# A minibinder against a response regulator receiver from Pleurocapsales

Target sequence: MVFTRSPLRTELLMLQLARKHILAIEVAKDIREIIKRSLGNTANWQVSSVNSIAEGLALIQTQQPDVILLEADLLARCDRHIWQQLQTTACNRSIPIIFMASRVRAMDRLQFQQLGAAKAIALPFDPQELVEAIVQLLK

Starting binder, 67 residues: MSLKRFFEREFGRRYPSWSPRAARAARRAFREVAPRYSRPSSRAELYRAYKDFLRAYYRELLRELRR

Structure prediction before any mutation:
């Protein structure tokens, strides 16, 4: 099969990404719903959402999301052992983690990378930016 | 400093431009929150205004997405 440059290629990429599963670890109910609607409406991705890192860890024991979205403020209140388990499990399964944080400067990016983030998105976020970041990670 | 300037610094200019939906939501949220904080006098007041703005932004954004 030969892909044409624009419409066929885009449609086939969307079909390949349509089966993707995104885990959102976010305590704010409205933000969880925004993520679900943004990713479901635009890319037709499955979104699971939980409100703690411990719940995220429990979910990935039996499921394998393709991407984890993590509200970075949760790290400050999370047991270090629980975070280390999530980080190790995600790393072993090649599940990239996007950090969502209220401040993302150059030094913050370095710190997030040392904590295991594949990307960081500043809050408040534009849903379009979130979709684009996930697409880049799944290419 | 003004509330608008503070929000721009805290956001860091992370978007060269907002999508139209996000821009509408942000404008409505700022319009709602700004009168409650017409002269913030401390960093604590600025951060309270910022939290109110974020809550309003996400509420307006959700309204846009439900249409």

The site on the receiver combines a helix bearing Ile31, Ile34 and Arg37 with the stretch from Ala122 to Pro127. The binder approaches it with three helices and a loop. All structures and binding effects described here come from computation, not experiment.

Each candidate is compared with the parent, the best design up to that point. Replaced residues always belong to the binder, and their contact partners to the target.

## The third helix and the loop

The first candidate carries F53P/L61A, both in helix 3. Phe53 grazes the target's Pro124, while Leu61 rests on Ile34 and Pro127. Predicted affinity falls sharply, and no reliable pose emerges. Proline may disrupt the helix and alanine may leave a cavity, but their effects cannot be separated.

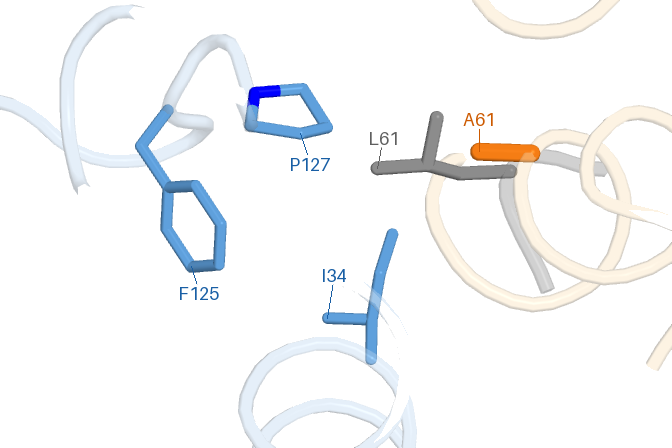
L61A beside Ile34, Phe125 and Pro127, with the old side chain gray, the new one orange and target residues blue. These views use one predicted model apiece and draw its polar contacts as dashes; the description keeps to bonds found in a majority of the models.

W18D replaces a loop tryptophan that lies against the target's Pro124 and Asp126. The result is a steep fall in predicted affinity, with the binder's placement uncertain. Aspartate probably fails to supply the ring's packing surface while bringing negative charge close to Asp126.

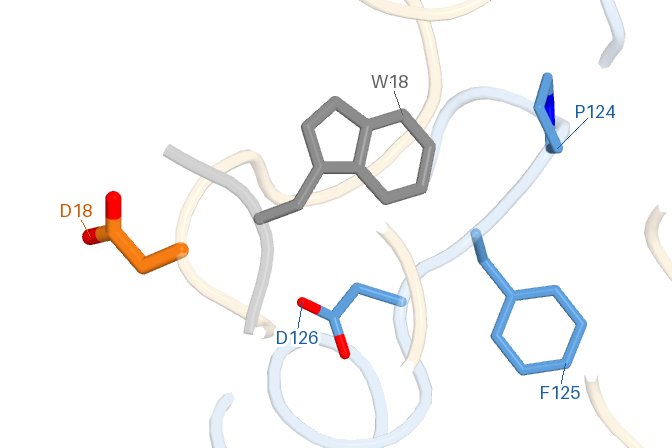
W18D overlaid on the parent's pose, near Pro124, Phe125 and Asp126.

In Y58L/L61D, the tyrosine being replaced spans the target's Ile31, Ile34, Pro124 and Phe125, and the leucine touches Ile34 and Pro127. Predicted affinity falls, again without a dependable pose. A smaller side chain at 58 or a charge amid nonpolar residues at 61 could be responsible.

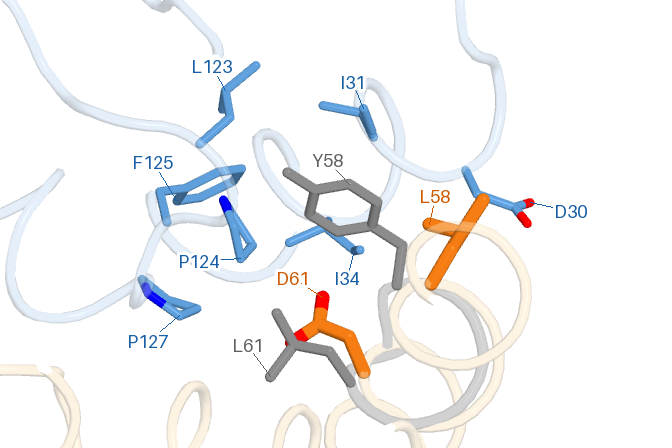
Y58L/L61D overlaid on the parent's pose, with Ile31, Ile34, Pro124, Phe125 and Pro127.

## The faces of Pro124 and Ile34

F11L/Y57M exchanges two aromatics that lean on the target's Pro124; Tyr57 also hydrogen-bonds to the backbone of Phe125. Predicted affinity holds about level, and the parent stays. Both new side chains still touch Pro124, but the hydrogen bond disappears. Flexible nonpolar packing may compensate, perhaps helped by a new contact between binder Leu65 and target Pro127.

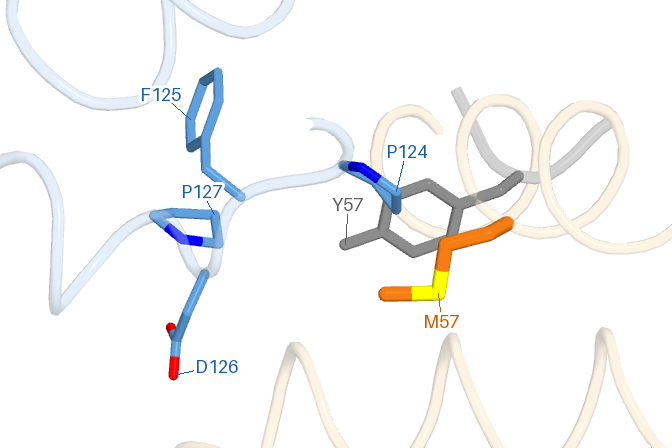
Y57M beside Pro124, Phe125, Asp126 and Pro127.

L61Y puts a ring in place of the leucine on Ile34 and Pro127. There is little change in predicted affinity, so leucine remains. Tyrosine keeps the same partners, suggesting that the position has room for extra bulk but gains nothing from it.

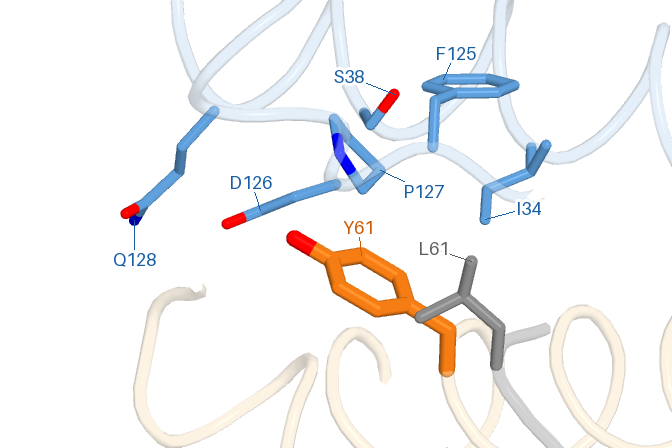
L61Y with Ile34, Pro127 and neighboring target residues.

The next candidate is L54W/L62Q. Leu54 sits on the target's Pro124, and Leu62 on Asp30, Glu33 and Ile34. Predicted affinity scarcely moves, and neither replacement is kept. Tryptophan extends to Ser102 and Leu123, whereas glutamine retains only Ile34 and helix 1 loses some packing. Gains and losses may cancel.

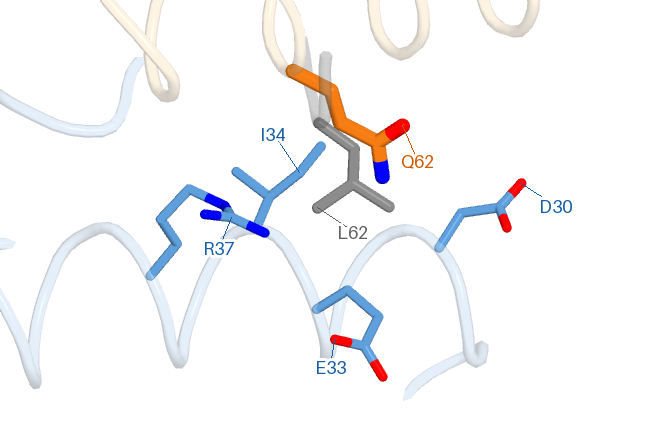
L62Q beside Asp30, Glu33, Ile34 and Arg37.

## The loop and the C-terminal end

W18F gives a smaller ring to the loop position that touches Pro124 and Asp126. Predicted affinity rises, and this candidate becomes the parent. Phenylalanine has the same partners as tryptophan, so the contacts alone do not explain the gain; the compact ring may simply fit more comfortably.

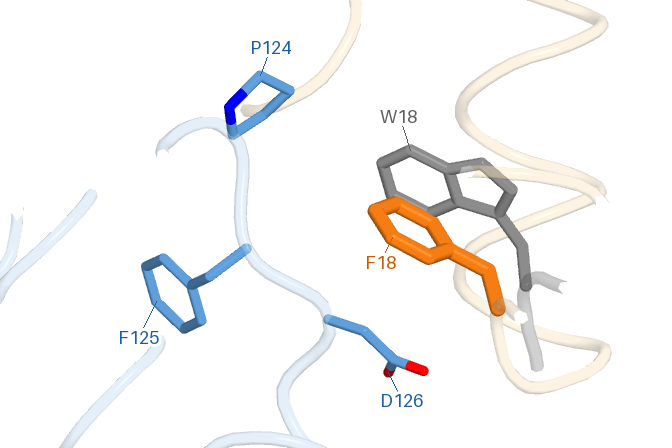
W18F against Pro124, Phe125 and Asp126.

L65V/R66Y alters the end of helix 3, where Leu65 meets the target's Ile34 and Arg66 lies near the like-charged Arg37. Predicted affinity falls a long way, and the pose becomes unreliable. Valine is shorter and less suited to helices than leucine, a plausible cause, though the tyrosine may contribute.

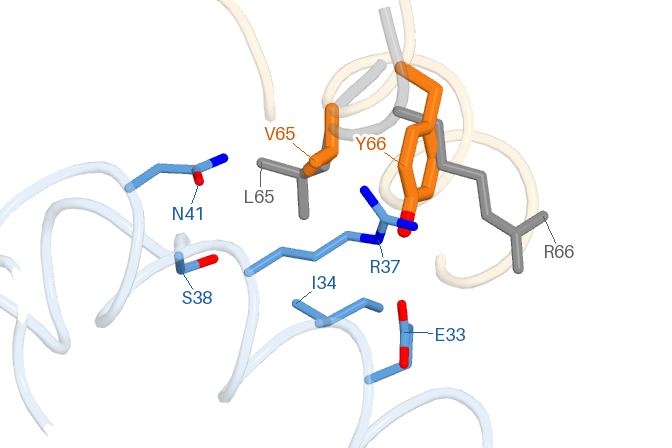
L65V/R66Y overlaid on the parent's pose, near Glu33, Ile34 and Arg37.

With F18E, the ring on Pro124 and Asp126 gives way to glutamate. A large fall in predicted affinity follows, and no trustworthy pose is found. Together with the aspartate result, this suggests that the position needs packing surface and tolerates acid poorly beside the target's Asp126.

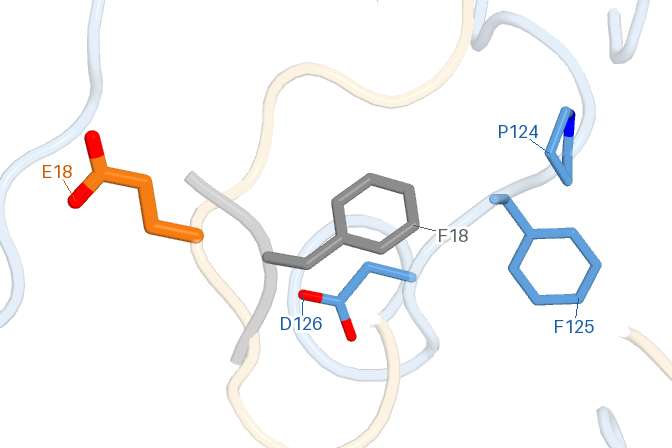
F18E overlaid on the parent's pose, beside Pro124, Phe125 and Asp126.

## Around the target's Ala122–Phe125 stretch

R14M/L54Y replaces an arginine in helix 1 that hydrogen-bonds to the backbones of Ala122 and Pro124 and forms a salt bridge with Glu129, along with the leucine on Pro124. Predicted affinity falls. Methionine merely touches Pro124, and tyrosine rests on Leu123. Losing the arginine's polar bonds is a likely cost, although this pair does not isolate it.

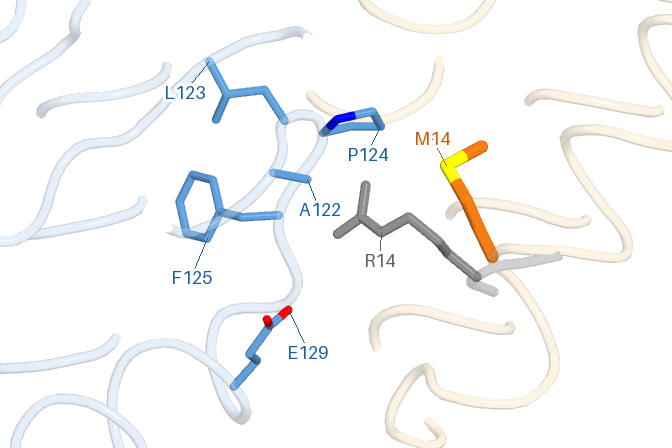
R14M near Ala122, Pro124 and Glu129.

Y37H/Y58F changes a loop tyrosine with no lasting target contact and the tyrosine covering Ile31, Ile34, Pro124 and Phe125. Predicted affinity rises, and both replacements pass into the new parent. His37 makes no steady contact either, while Phe58 adds Leu123, and binder Lys51 gains a salt bridge with target Asp73. Shedding a hydroxyl may suit this nonpolar patch, but the credit belongs to the pair.

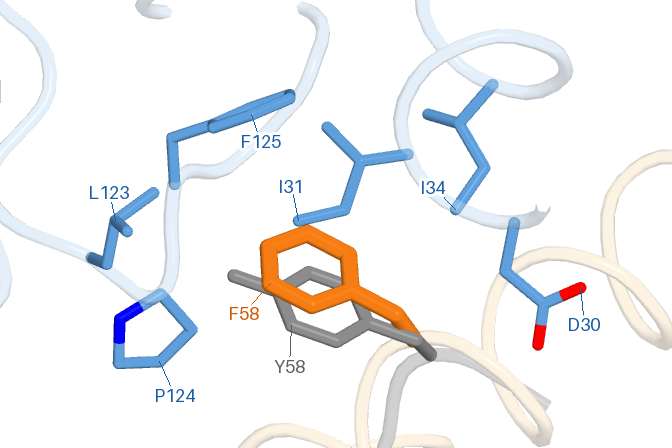
Y58F among Ile31, Ile34, Leu123, Pro124 and Phe125.

Y57F removes the hydroxyl from the tyrosine that touches Pro124 and bonds to the backbone of Phe125. Here predicted affinity falls steeply. The ring stays on Pro124, but the hydrogen bond is gone. That loss cannot be the whole explanation, since methionine was tolerated alongside F11L in an earlier parent. A rigid ring may cover the backbone without satisfying it, where methionine could adjust.

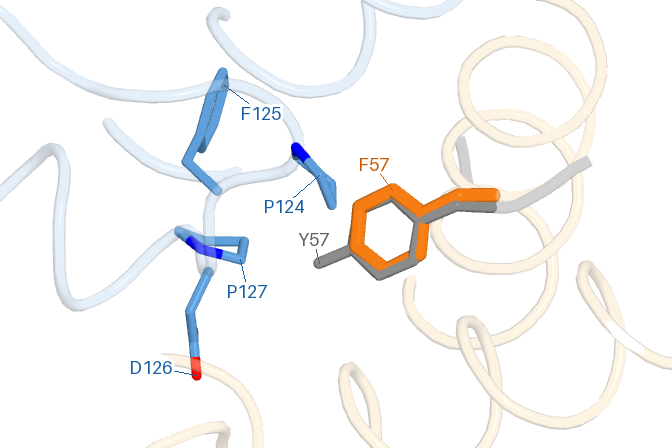
Y57F beside Pro124, Phe125, Asp126 and Pro127.

R55Y concerns an arginine in helix 3 that has no persistent contact with the target. Predicted affinity falls markedly. The tyrosine makes none either, so the contacts leave this result unexplained; an effect on the binder's fold or charge is possible.

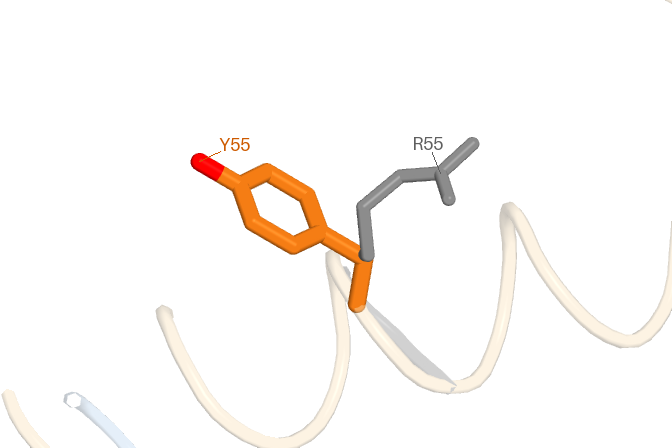
R55Y, with no target residue close enough to draw.

In E10R/L54I, the outgoing glutamate has a backbone hydrogen bond with the target's Arg105, and the leucine now touches Leu123 and Pro124. Predicted affinity rises, making this the parent. Arg10 lies against Arg103, despite the like charges there and at Arg105, and Ile54 settles on Ser102 and Leu123. Binder Arg14 gains a hydrogen bond to the backbone of Leu123. Improved packing may outweigh the repulsion, though neither replacement is tested alone.

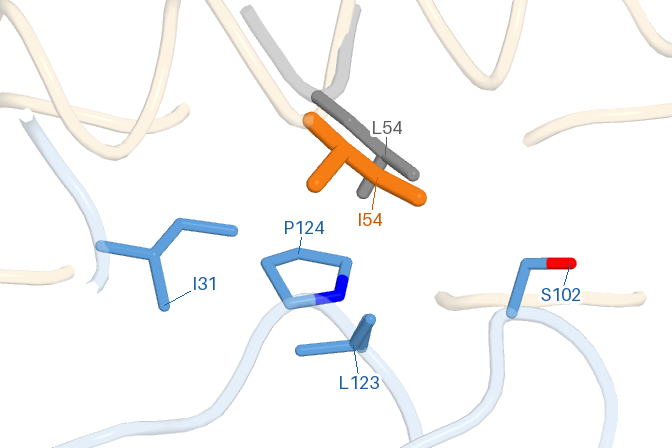
L54I with Ile31, Ser102, Leu123 and Pro124.

## The periphery and Asp126

R28A/R66E replaces an arginine in helix 2 that has no steady partner and the arginine near the target's Arg37. Predicted affinity is essentially unchanged, and the parent stands. Ala28 makes no lasting contact, while Glu66 forms a salt bridge with Arg37. Such a bridge at the edge of a site may be worth little because water competes for both charges.

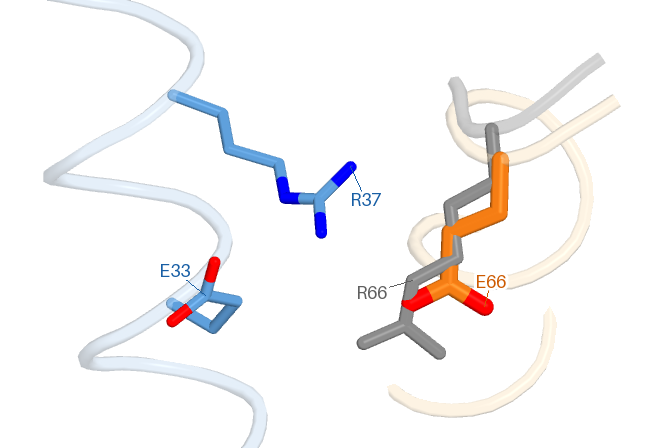
R66E near Glu33 and Arg37.

R13E reverses a charge in helix 1, at a position without regular target contact. Predicted affinity stays much the same, and arginine is retained. The glutamate also finds no partner, consistent with a side chain facing solvent.

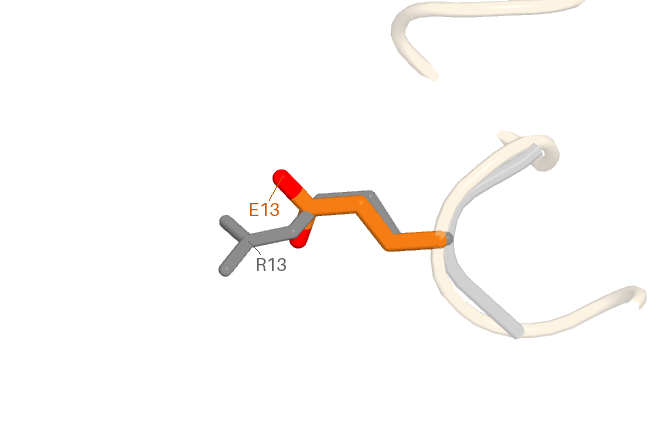
R13E, with no target residue within drawing range.

R13E/F30K combines that reversal with a change in helix 2; neither old residue touches the target steadily. Again predicted affinity shows no real shift, and the parent is kept. Both new side chains remain clear of the target, which probably explains the indifference.

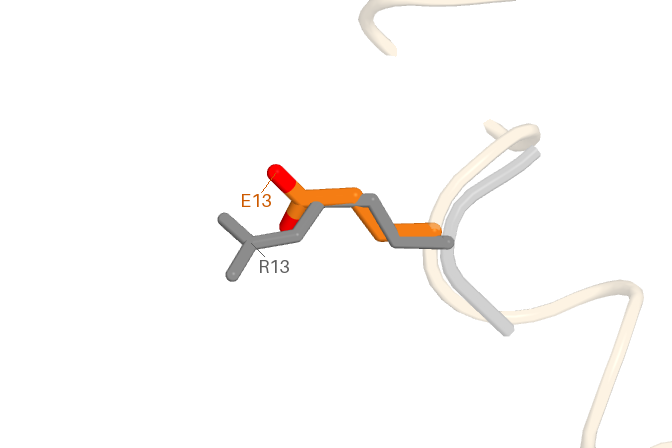
R13E in the R13E/F30K candidate, with no target residue near enough to show.

S19Y replaces a loop serine that hydrogen-bonds to the target's Asp126 through both backbone and side chain. Predicted affinity falls heavily. Tyrosine preserves the backbone bond and reaches Gln128, but loses the side-chain bond, and binder Arg10 leaves Arg103. Serine's short reach probably places its hydroxyl where the aspartate can use it.

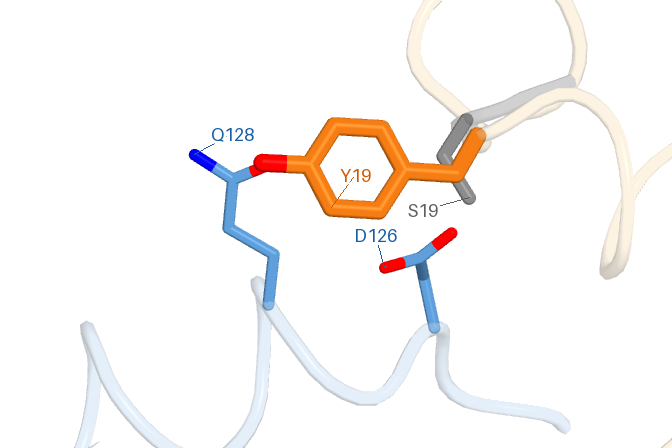
S19Y beside Asp126 and Gln128.

## What the target asks of a binder

The best design is the E10R/L54I candidate, which carries E10R/W18F/Y37H/L54I/Y58F in all. Its modelled interface is confident, and its predicted affinity is far above that of the starting binder.

Final sequence: MSLKRFFERRFGRRYPSFSPRAARAARRAFREVAPRHSRPSSRAELYRAYKDFIRAYFRELLRELRR

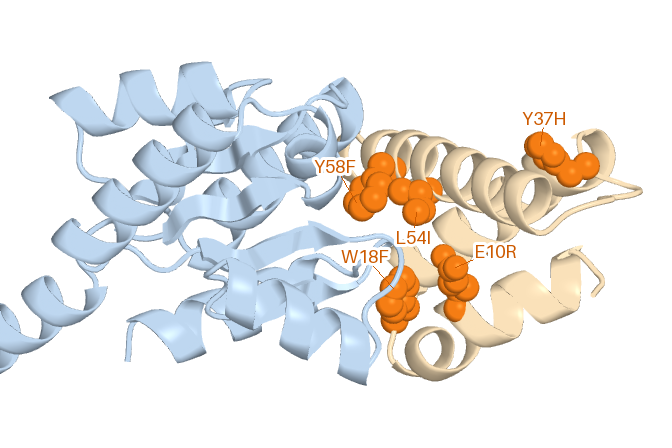
The final complex, with the target pale blue, the binder pale orange and side chains that differ from the start as orange spheres.

The predictions favor nonpolar cover for the target's Ile31, Ile34 and Leu123–Phe125. Binder Phe58 spans this patch, flanked by Ile54 and by leucines at 61, 62 and 65; tyrosine also serves at 61. The support for Phe58 and Ile54 comes from paired replacements. At position 18, phenylalanine is preferred to tryptophan, and both far outperform acids.

The predictions also favor well-placed hydrogen bonds: binder Tyr57 to the backbone of Phe125, Ser19 to Asp126 and, less certainly, Arg14 to the backbone around Pro124. Charge at 13 and 66 appears to matter little, yet Arg55 is worth keeping despite having no steady partner. The choices to avoid are an acid at 18, tyrosine at 19 or 55 and phenylalanine at 57. On the weaker evidence of paired replacements, the same goes for proline within helix 3, a small or charged side chain at 61 and a shortened one at 65.